# Mutating a nanobody against a DUF6894 domain

The target was a DUF6894 domain-containing protein from Alphaproteobacteria.

Target sequence: MPKYFIDVAEGTHFIEDEVGTILPDRESGRQVALQSLSDMIKEDLPTGENQTFIATVRDEQGEESYCAKITLSARSSTPLA

Starting nanobody (both chains numbered sequentially): QVQLQESGGGLVQPGGSLRLSCAASGRISRFDLKSWFRQAPGKEREFVATAGRSDTIIFYADSVQGRFTVSRDNAKNTVYLQMNSLKPEDTAVYYCAIKYFGIYEESGQYWGQGTQVTVSS

Computed backbone of the complex, before any changes:
């Protein structure tokens, strides 16, 4: 079964996946990358109003097969005086 | 440190069922994949099943599709493998594995010590 490497980033923090994960196919790698992004947002709610989350899937040849990015942009509305 | 505690292995007749459990303890704060692998004597370790945190992230090896069901209880940080219609070729040591993807912890994969499953008449 093929191995995929899923790197993750949150703002300036980056974790390269050096071990990899055995998954049945490329579609499975894509799904895991998307789930990791959603879980990162759930667990590490941003303390600021703007934050970027990136997940990248690489194959055993080191070739990127998928990259997903989620950007949180939030603002506070100022009430009318 | 993460600690993995496996249970549920044993001896069963062909056609029987077993349920494996693997509970993880320690500091777990990020996305993980909980997986089952198995290794029969004289063979390479092979993938069996994976469960992500979402029920849309569930994968099986072809050899167990339709007979095994992986599930997880995120509140207990536990993954299960329900094995039905067991065959002699399912005889192996079954390993739990947990892969973490987190900014605040070391990358890698943690393994349990394995639980023996023997399917024999």
């Amino acid at each position: 079964m093929p191995k995929y490497f899923i790197d993750v980033a949150e703002g300036t923090h980056f974790i390269e996946d050096e071990v990899g994960t055995i998954l049945p196919d490329r579609e499975s790698g894509r799904q895991v990358a998307l789930q990791s992004l959603s879980d990162m947002i759930k667990e590490d709610l941003p303390t600021g109003e703007n934050q970027t989350f990136i997940a990248t899937v690489r194959d055993e040849q080191g070739e990127e097969s998928y990259c997903a990015k989620i950007t949180l942009s939030a603002r506070s509305s100022t009430p009318l005086a | 440190q993460v600690q993995l505690q496996e249970s549920g292995g044993g001896l069963v007749q062909p056609g029987g069922s077993l349920r494996l459990s693997c509970a993880a303890s320690g500091r777990i704060s990020r996305f993980d994949l909980k997986s089952w692998f198995r290794q029969a004597p004289g063979k390479e370790r092979e993938f069996v099943a994976t469960a992500g945190r979402s029920d849309t992230i569930i994968f099986y090896a072809d050899s167990v599709q339709g007979r095994f069901t992986v599930s997880r209880d995120n509140a207990k940080n536990t993954v299960y493998l329900q094995m039905n219609s067991l065959k002699p070729e399912d005889t192996a040591v079954y390993y739990c594995a947990i892969k973490y993807f987190g900014i605040y912890e070391e990358s890698g994969q943690y393994w349990g010590q394995g639980t023996q499953v023997t399917v024999s008449s």

All structures and effects on binding described here were computed, and none was tested experimentally.

## Trial 1: I103F

Against the target, the I103F form was predicted to perform on a par with the starting design, which remained the baseline. In the binder's CDR3, I103 had rested against target H13 and I15. The phenylalanine reached a largely hydrophobic pocket lined by target V8, A9, E10, M40, I41 and F53, and its backbone hydrogen-bonded to H13. This broader contact brought no gain by itself.

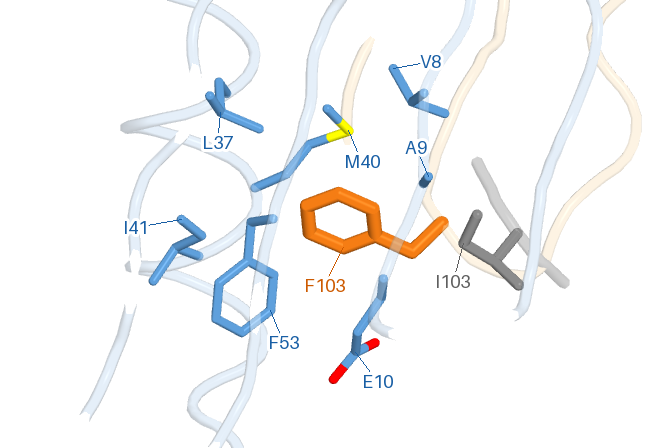
I103F with target V8, M40, I41 and F53, showing the old side chain in gray, the new one in orange and target residues in blue. The close-ups each come from a single predicted structure, whose polar contacts are dashed; some don't hold up in repeat predictions, and the text doesn't count them.

## Trial 2: S29L/F31A/I103F

With S29L/F31A/I103F, predicted binding rose sharply, and this became the baseline. In CDR1, position 29 stayed off the target, while A31 kept the contact F31 had made with target D39. F103 occupied the same pocket, now also meeting target L37. Binder F101 gained target S36 and M40, and binder K99 hydrogen-bonded to target T21. Since I103F alone had been neutral, the gain probably required one or both CDR1 mutations.

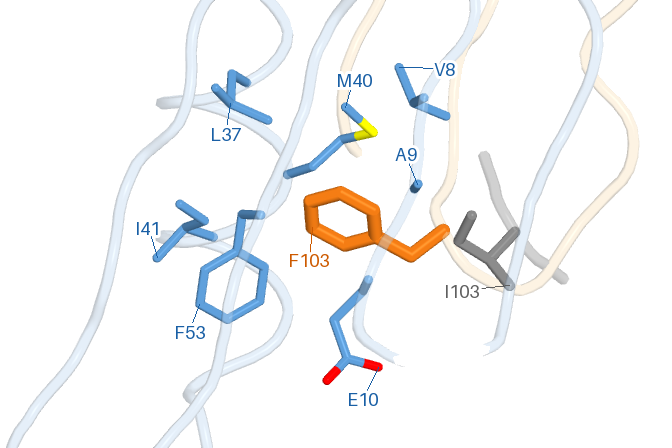
I103F with target V8, L37, M40, I41 and F53.

## Trial 3: R53E/K99Q/Y104R

In the R53E/K99Q/Y104R variant, modeled recognition of the target was far poorer than in the baseline. Binder K99 had formed a salt bridge with target D17 and hydrogen bonds to T21 and the G20 backbone; glutamine only grazed that loop. R104 replaced the tyrosine's contacts with target E10 and H13 with a salt bridge to E10. In CDR2, E53 put a negative charge near target D39. Lost loop contacts and repulsion may both have contributed.

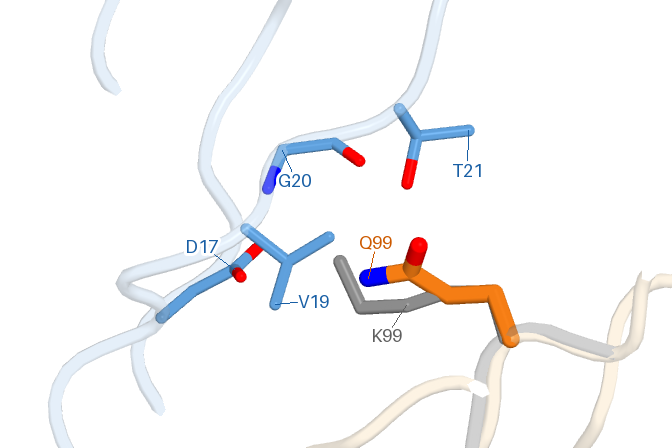
K99Q with target D17, V19, G20 and T21.

## Trial 4: R30A

The R30A form performed about as well as the baseline in the predictions and was not kept. Alanine preserved this CDR1 position's contact with target E43, suggesting that the long, charged side chain added little here. Binder A31 shifted from target D39 to S36, and binder K99 lost its hydrogen bond to target T21.

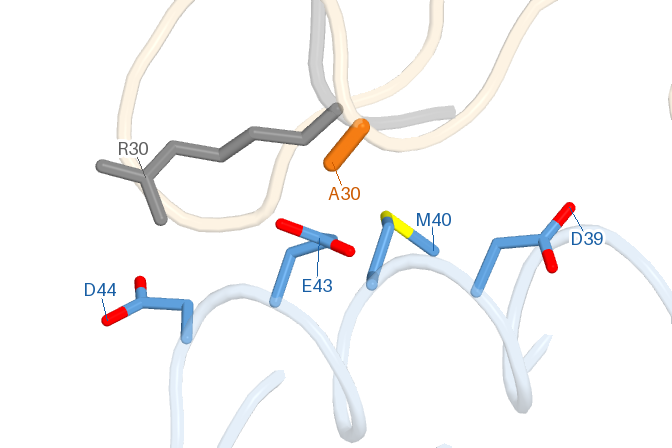
R30A with target D39, M40, E43 and D44.

## Trial 5: K99L/F103L/Y104R

Applying K99L/F103L/Y104R lowered predicted binding drastically. The variant could not be placed reliably on the target, so its contacts were unknown. It had given up K99's polar bonds and the rings of F103 and Y104 together, and no single mutation could be blamed.

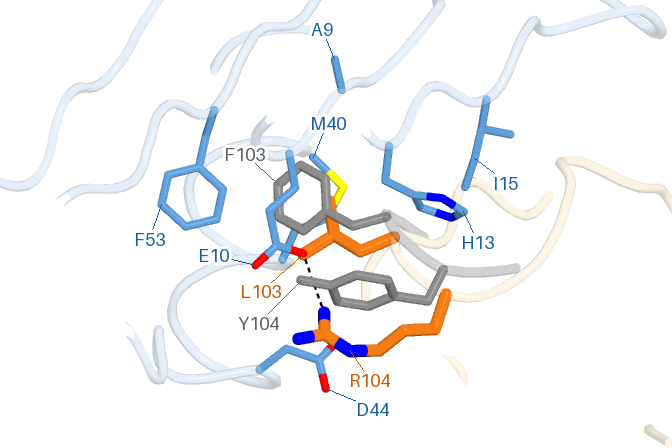
F103L/Y104R with target E10, H13, M40, D44 and F53.

## Trial 6: A31N/I57L/K99T

In the A31N/I57L/K99T variant, predicted recognition fell below the baseline. In CDR2, L57 met the same target helix residues as isoleucine: Q31, V32 and Q35. N31 touched target M40 instead of D39, while binder R30 lost target E43 and binder F101 traded M40 for V8. T99 only brushed target G20 and T21, perhaps giving up the lysine's bonds without supplying useful packing.

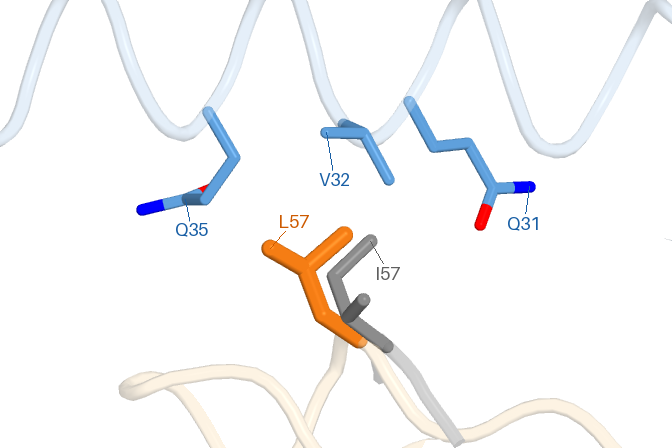
I57L with target Q31, V32 and Q35.

## Trial 7: R53E/G102L/S107L

The R53E/G102L/S107L form was predicted to perform worse than the baseline. E53 lay loosely by target Q35, and L102 engaged target V8, I15 and M40 no more firmly than glycine had. L107 gained contact with target D17, but binder F59, K99 and Y104 lost contacts with target V32, T21 and H13, respectively. The added bulk may have disturbed the fit.

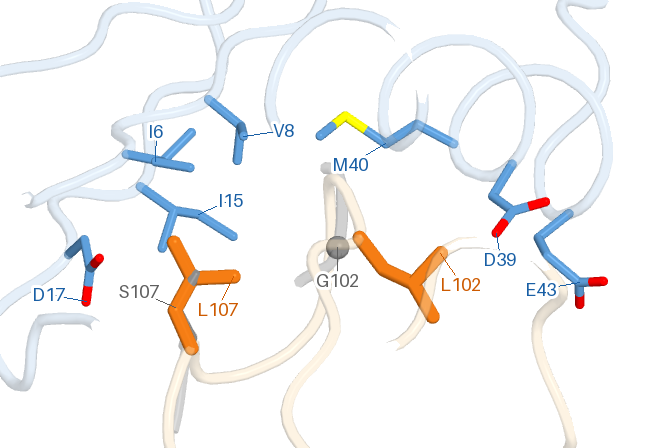
G102L/S107L with target V8, I15, D17 and M40.

## Trial 8: K99I/G102S/Y104R

With K99I/G102S/Y104R, predicted binding went up, giving a new baseline. I99 exchanged the lysine's polar bonds for packing against target T21, so the D17 salt bridge was dispensable in this combination. S102 remained at the fringe of the interface. R104 left the tyrosine's partners, target E10 and H13, for a salt bridge with D44. Arginine plausibly suited this acidic surface, although Y104R had also appeared in two much poorer variants and could not be credited alone.

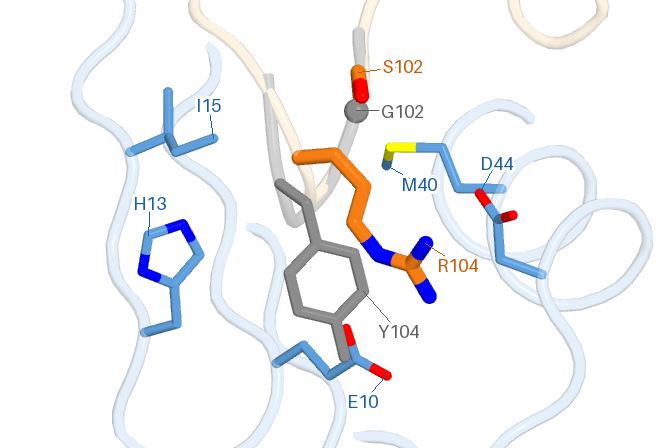
Y104R/G102S with target E10, H13, I15, M40 and D44.

## Trial 9: Q109E

In the Q109E variant, computed recognition matched the baseline, which was retained. Both side chains at this CDR3 position leaned on target V19, a contact that apparently depended more on shape than on charge.

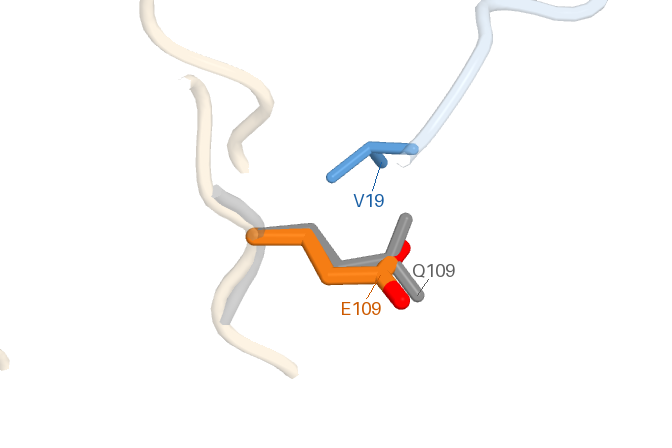
Q109E with target V19.

## Trial 10: F59I/S102W/S107R

The F59I/S102W/S107R form performed far worse than the baseline in the modeling, and its position on the target was uncertain. In CDR2, F59 had covered target L23, P24, S28 and V32, while both CDR3 serines had made only glancing contact. Removing that ring or crowding the loop with large side chains could each have been responsible.

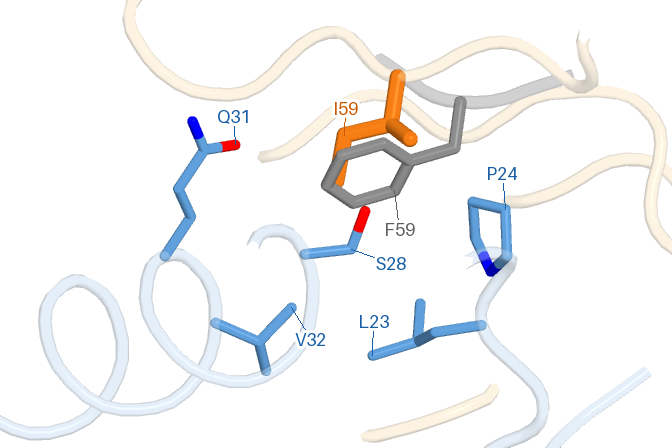
F59I with target L23, P24, S28 and V32.

## Trial 11: F103V

Applying F103V reduced predicted binding steeply. Valine still touched target V8, A9 and E10, but lost L37, M40, I41, F53 and the backbone hydrogen bond to H13. Binder F101 also lost target M40. Valine was probably too short to fill the pocket, and moving binder E106 away from the similarly charged target E18 did not compensate.

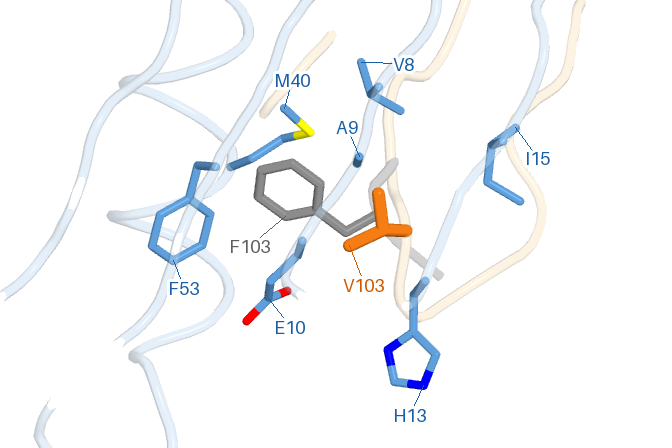
F103V with target V8, A9, E10, M40 and F53.

## Trial 12: F103Y

In the F103Y variant, predicted recognition was much poorer than in the baseline. Tyrosine kept most of the pocket contacts but lost target I41 and the backbone hydrogen bond to H13, while binder R53 gained target D39. The added hydroxyl was probably a poor fit among nonpolar side chains, where burying it would cost its hydrogen bonds to water.

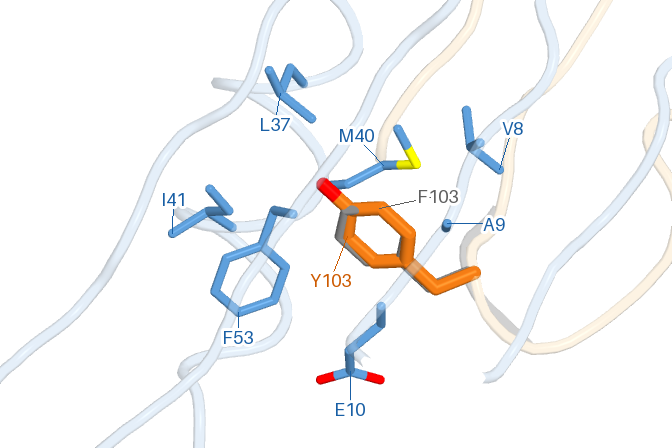
F103Y with target V8, L37, M40, I41 and F53.

## Trial 13: G108K

The G108K form was predicted to perform like the baseline and was not adopted. Lysine, like glycine, only skimmed target V19, although binder I99 gained contact with that valine. This edge of CDR3 seemed to have room for a long side chain.

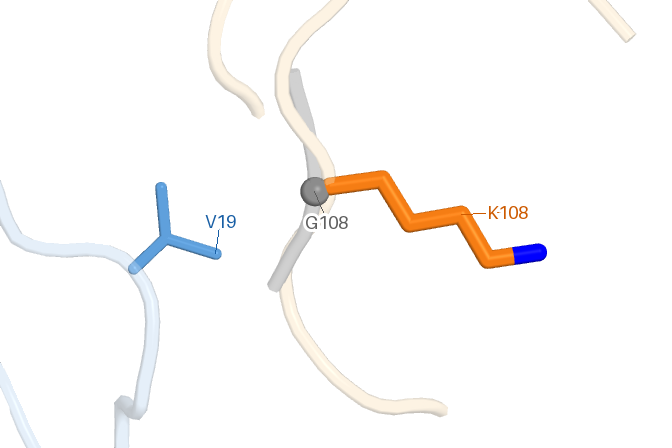
G108K with target V19.

## Trial 14: F59S/F103W/G108D

With F59S/F103W/G108D, predicted binding dropped far below the baseline, and no dependable binding arrangement emerged. The mutations removed the ring covering target L23, P24, S28 and V32, enlarged the pocket residue, and added negative charge near an acidic target loop. Their effects could not be separated.

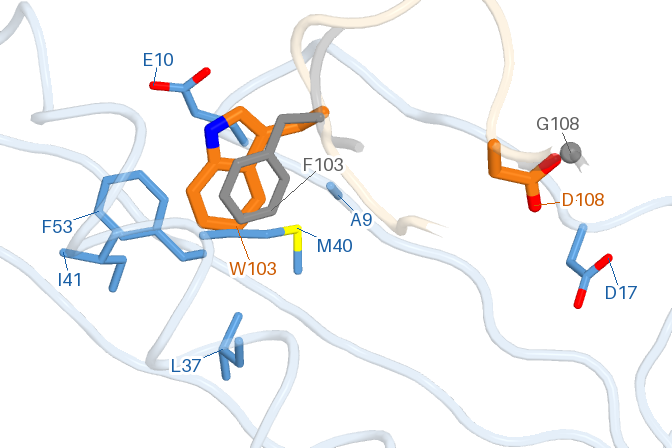
F103W/G108D with target D17, L37, M40, I41 and F53.

## Trial 15: R53G/S102Y/S107R

In the R53G/S102Y/S107R variant, modeled recognition was far weaker than in the baseline. G53 and R107 only grazed target Q35 and I15, respectively. Y102 reached target D44 and binder F101 gained V32, but binder A31 and F101 both lost target M40, and binder I99 lost T21. A bulky residue at 102 may have displaced its neighbors.

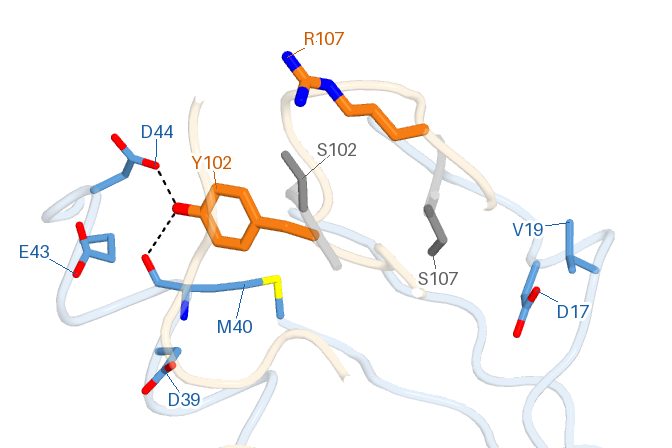
S107R/S102Y with target D17, V19, M40 and D44.

## Trial 16: Y100Q

The Y100Q form was predicted to outperform the baseline and replaced it. Neither residue at this CDR3 position made lasting contact with the target, so the effect was probably indirect, perhaps through loop shape. Binder R30 switched its salt bridge from target E43 to D39, also approaching the positive K42, and binder A31 lost target D39 and M40. These shifts did not clearly explain the gain.

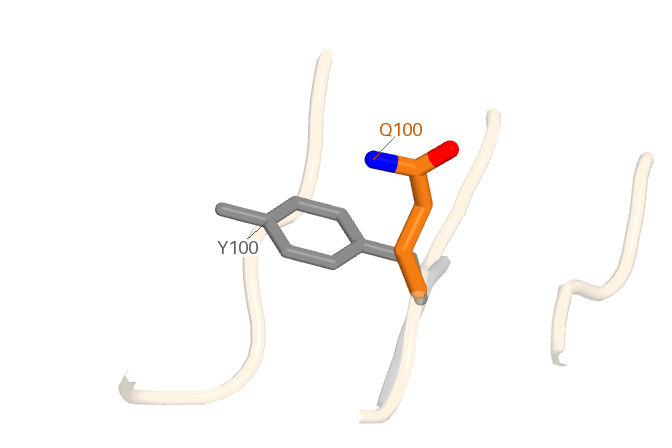
Y100Q, with no target residue near enough to be drawn.

## Trial 17: S107P/G108K

Applying S107P/G108K raised predicted binding, and the pair entered the baseline. P107 settled against target D17, which serine had only brushed, and K108 lay loosely by target V19. Binder E106 gained target I15, while binder R104 and Q109 lost packing against D44 and V19, respectively. Proline may have stiffened CDR3 in a favorable shape. G108K alone had been neutral on an earlier baseline, but S107P was not tested separately.

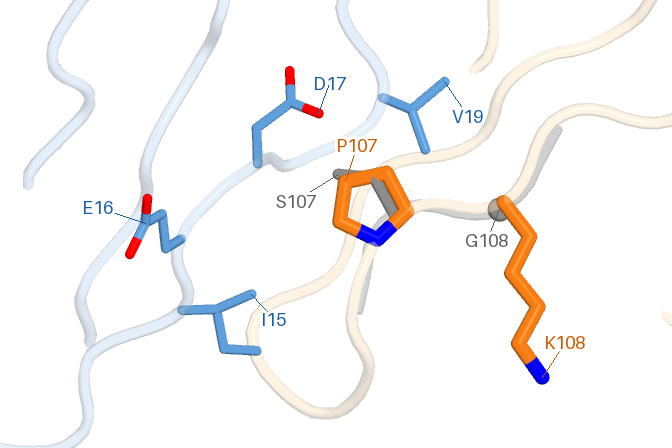
S107P/G108K with target I15, E16, D17 and V19.

## Trial 18: F59I/F101W/F103W

In the F59I/F101W/F103W variant, predicted recognition was poorer than in the baseline. I59 kept target P24 but lost L23, S28 and V32. W101 added target V32 to its contacts with I6 and M40. W103 stayed in the pocket and hydrogen-bonded to the target M40 backbone, but lost I41. The larger rings may have fitted less well, or failed to offset the loss at 59.

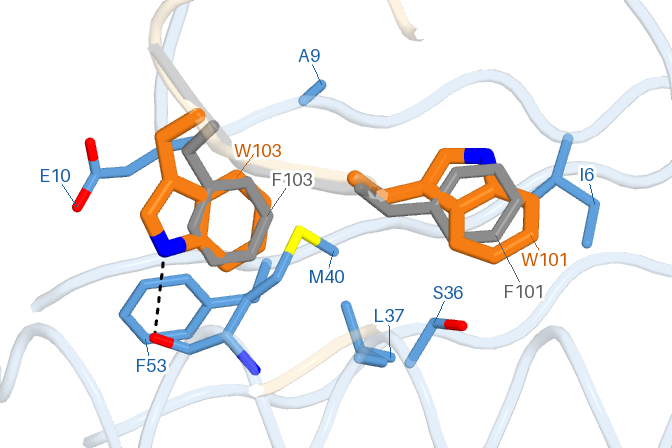
F103W/F101W with target I6, L37, M40 and F53.

## Trial 19: A31H

The A31H form was predicted to perform far worse than the baseline. Alanine had sat against target S36, whereas histidine met D39 and M40. Binder R30 lost its salt bridge to target D39 and moved away from K42. The ring probably crowded CDR1 against the target helix, consistent with the gain seen when F31A was among the mutations.

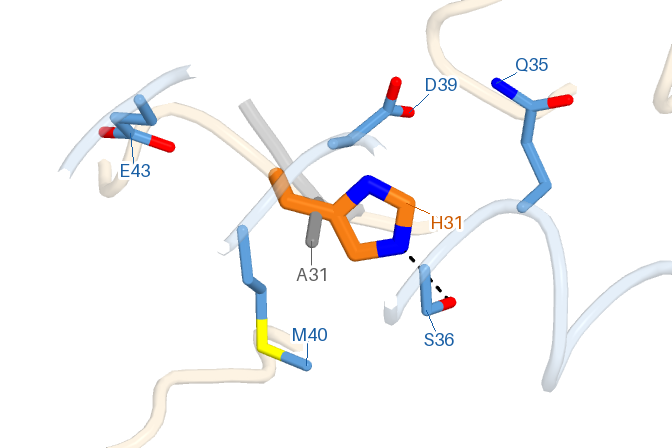
A31H with target S36, D39, M40 and E43.

## The final design

The best design came from trial 17 and carried S29L/F31A/K99I/Y100Q/G102S/I103F/Y104R/S107P/G108K. It was predicted to bind far better than the starting nanobody, with a confidently modeled interface.

Final sequence: QVQLQESGGGLVQPGGSLRLSCAASGRILRADLKSWFRQAPGKEREFVATAGRSDTIIFYADSVQGRFTVSRDNAKNTVYLQMNSLKPEDTAVYYCAIIQFSFREEPKQYWGQGTQVTVSS

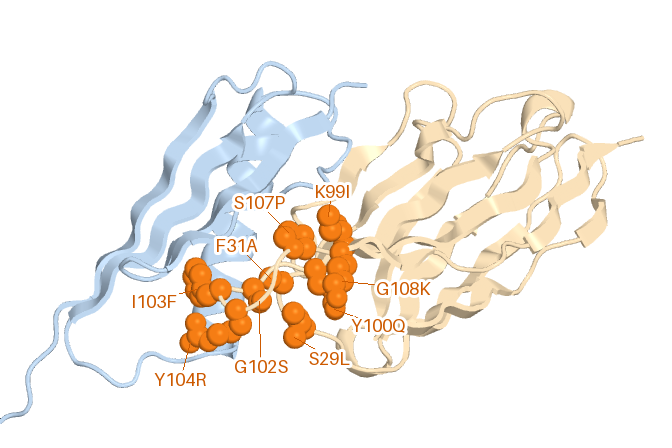
The final complex, with the target in pale blue, the binder in pale orange and side chains that differ from the start as orange spheres.

## What this target wants from a binder

The predictions favored phenylalanine at binder position 103, in the pocket formed by target V8, L37, M40, I41 and F53. It did not help alone at the start, but later replacing it with valine or tyrosine was very costly. Binder F101 sat alongside, against target I6 and M40.

Hydrophobic side chains carried much of the remaining interface. Binder L33, I57 and F59 met the target helix around V32, and framework F37 and F47 covered target I22. Every variant that replaced F59 fared worse, though always with other mutations present.

Elsewhere, the predictions favored a small residue at binder 31, glutamine over tyrosine at 100, and, within combinations, isoleucine at 99, serine at 102, arginine at 104 and proline at 107. Binder R30 and R104 ended up paired with target D39 and E10, but salt bridges and extra contacts were unreliable guides to improvement. Binder positions 108 and 109 tolerated the single mutations tried. The modeling argued against a ring at 31 and a shorter or hydroxyl-bearing side chain at 103, and, less directly, against bulk at 102 and glutamate at 53.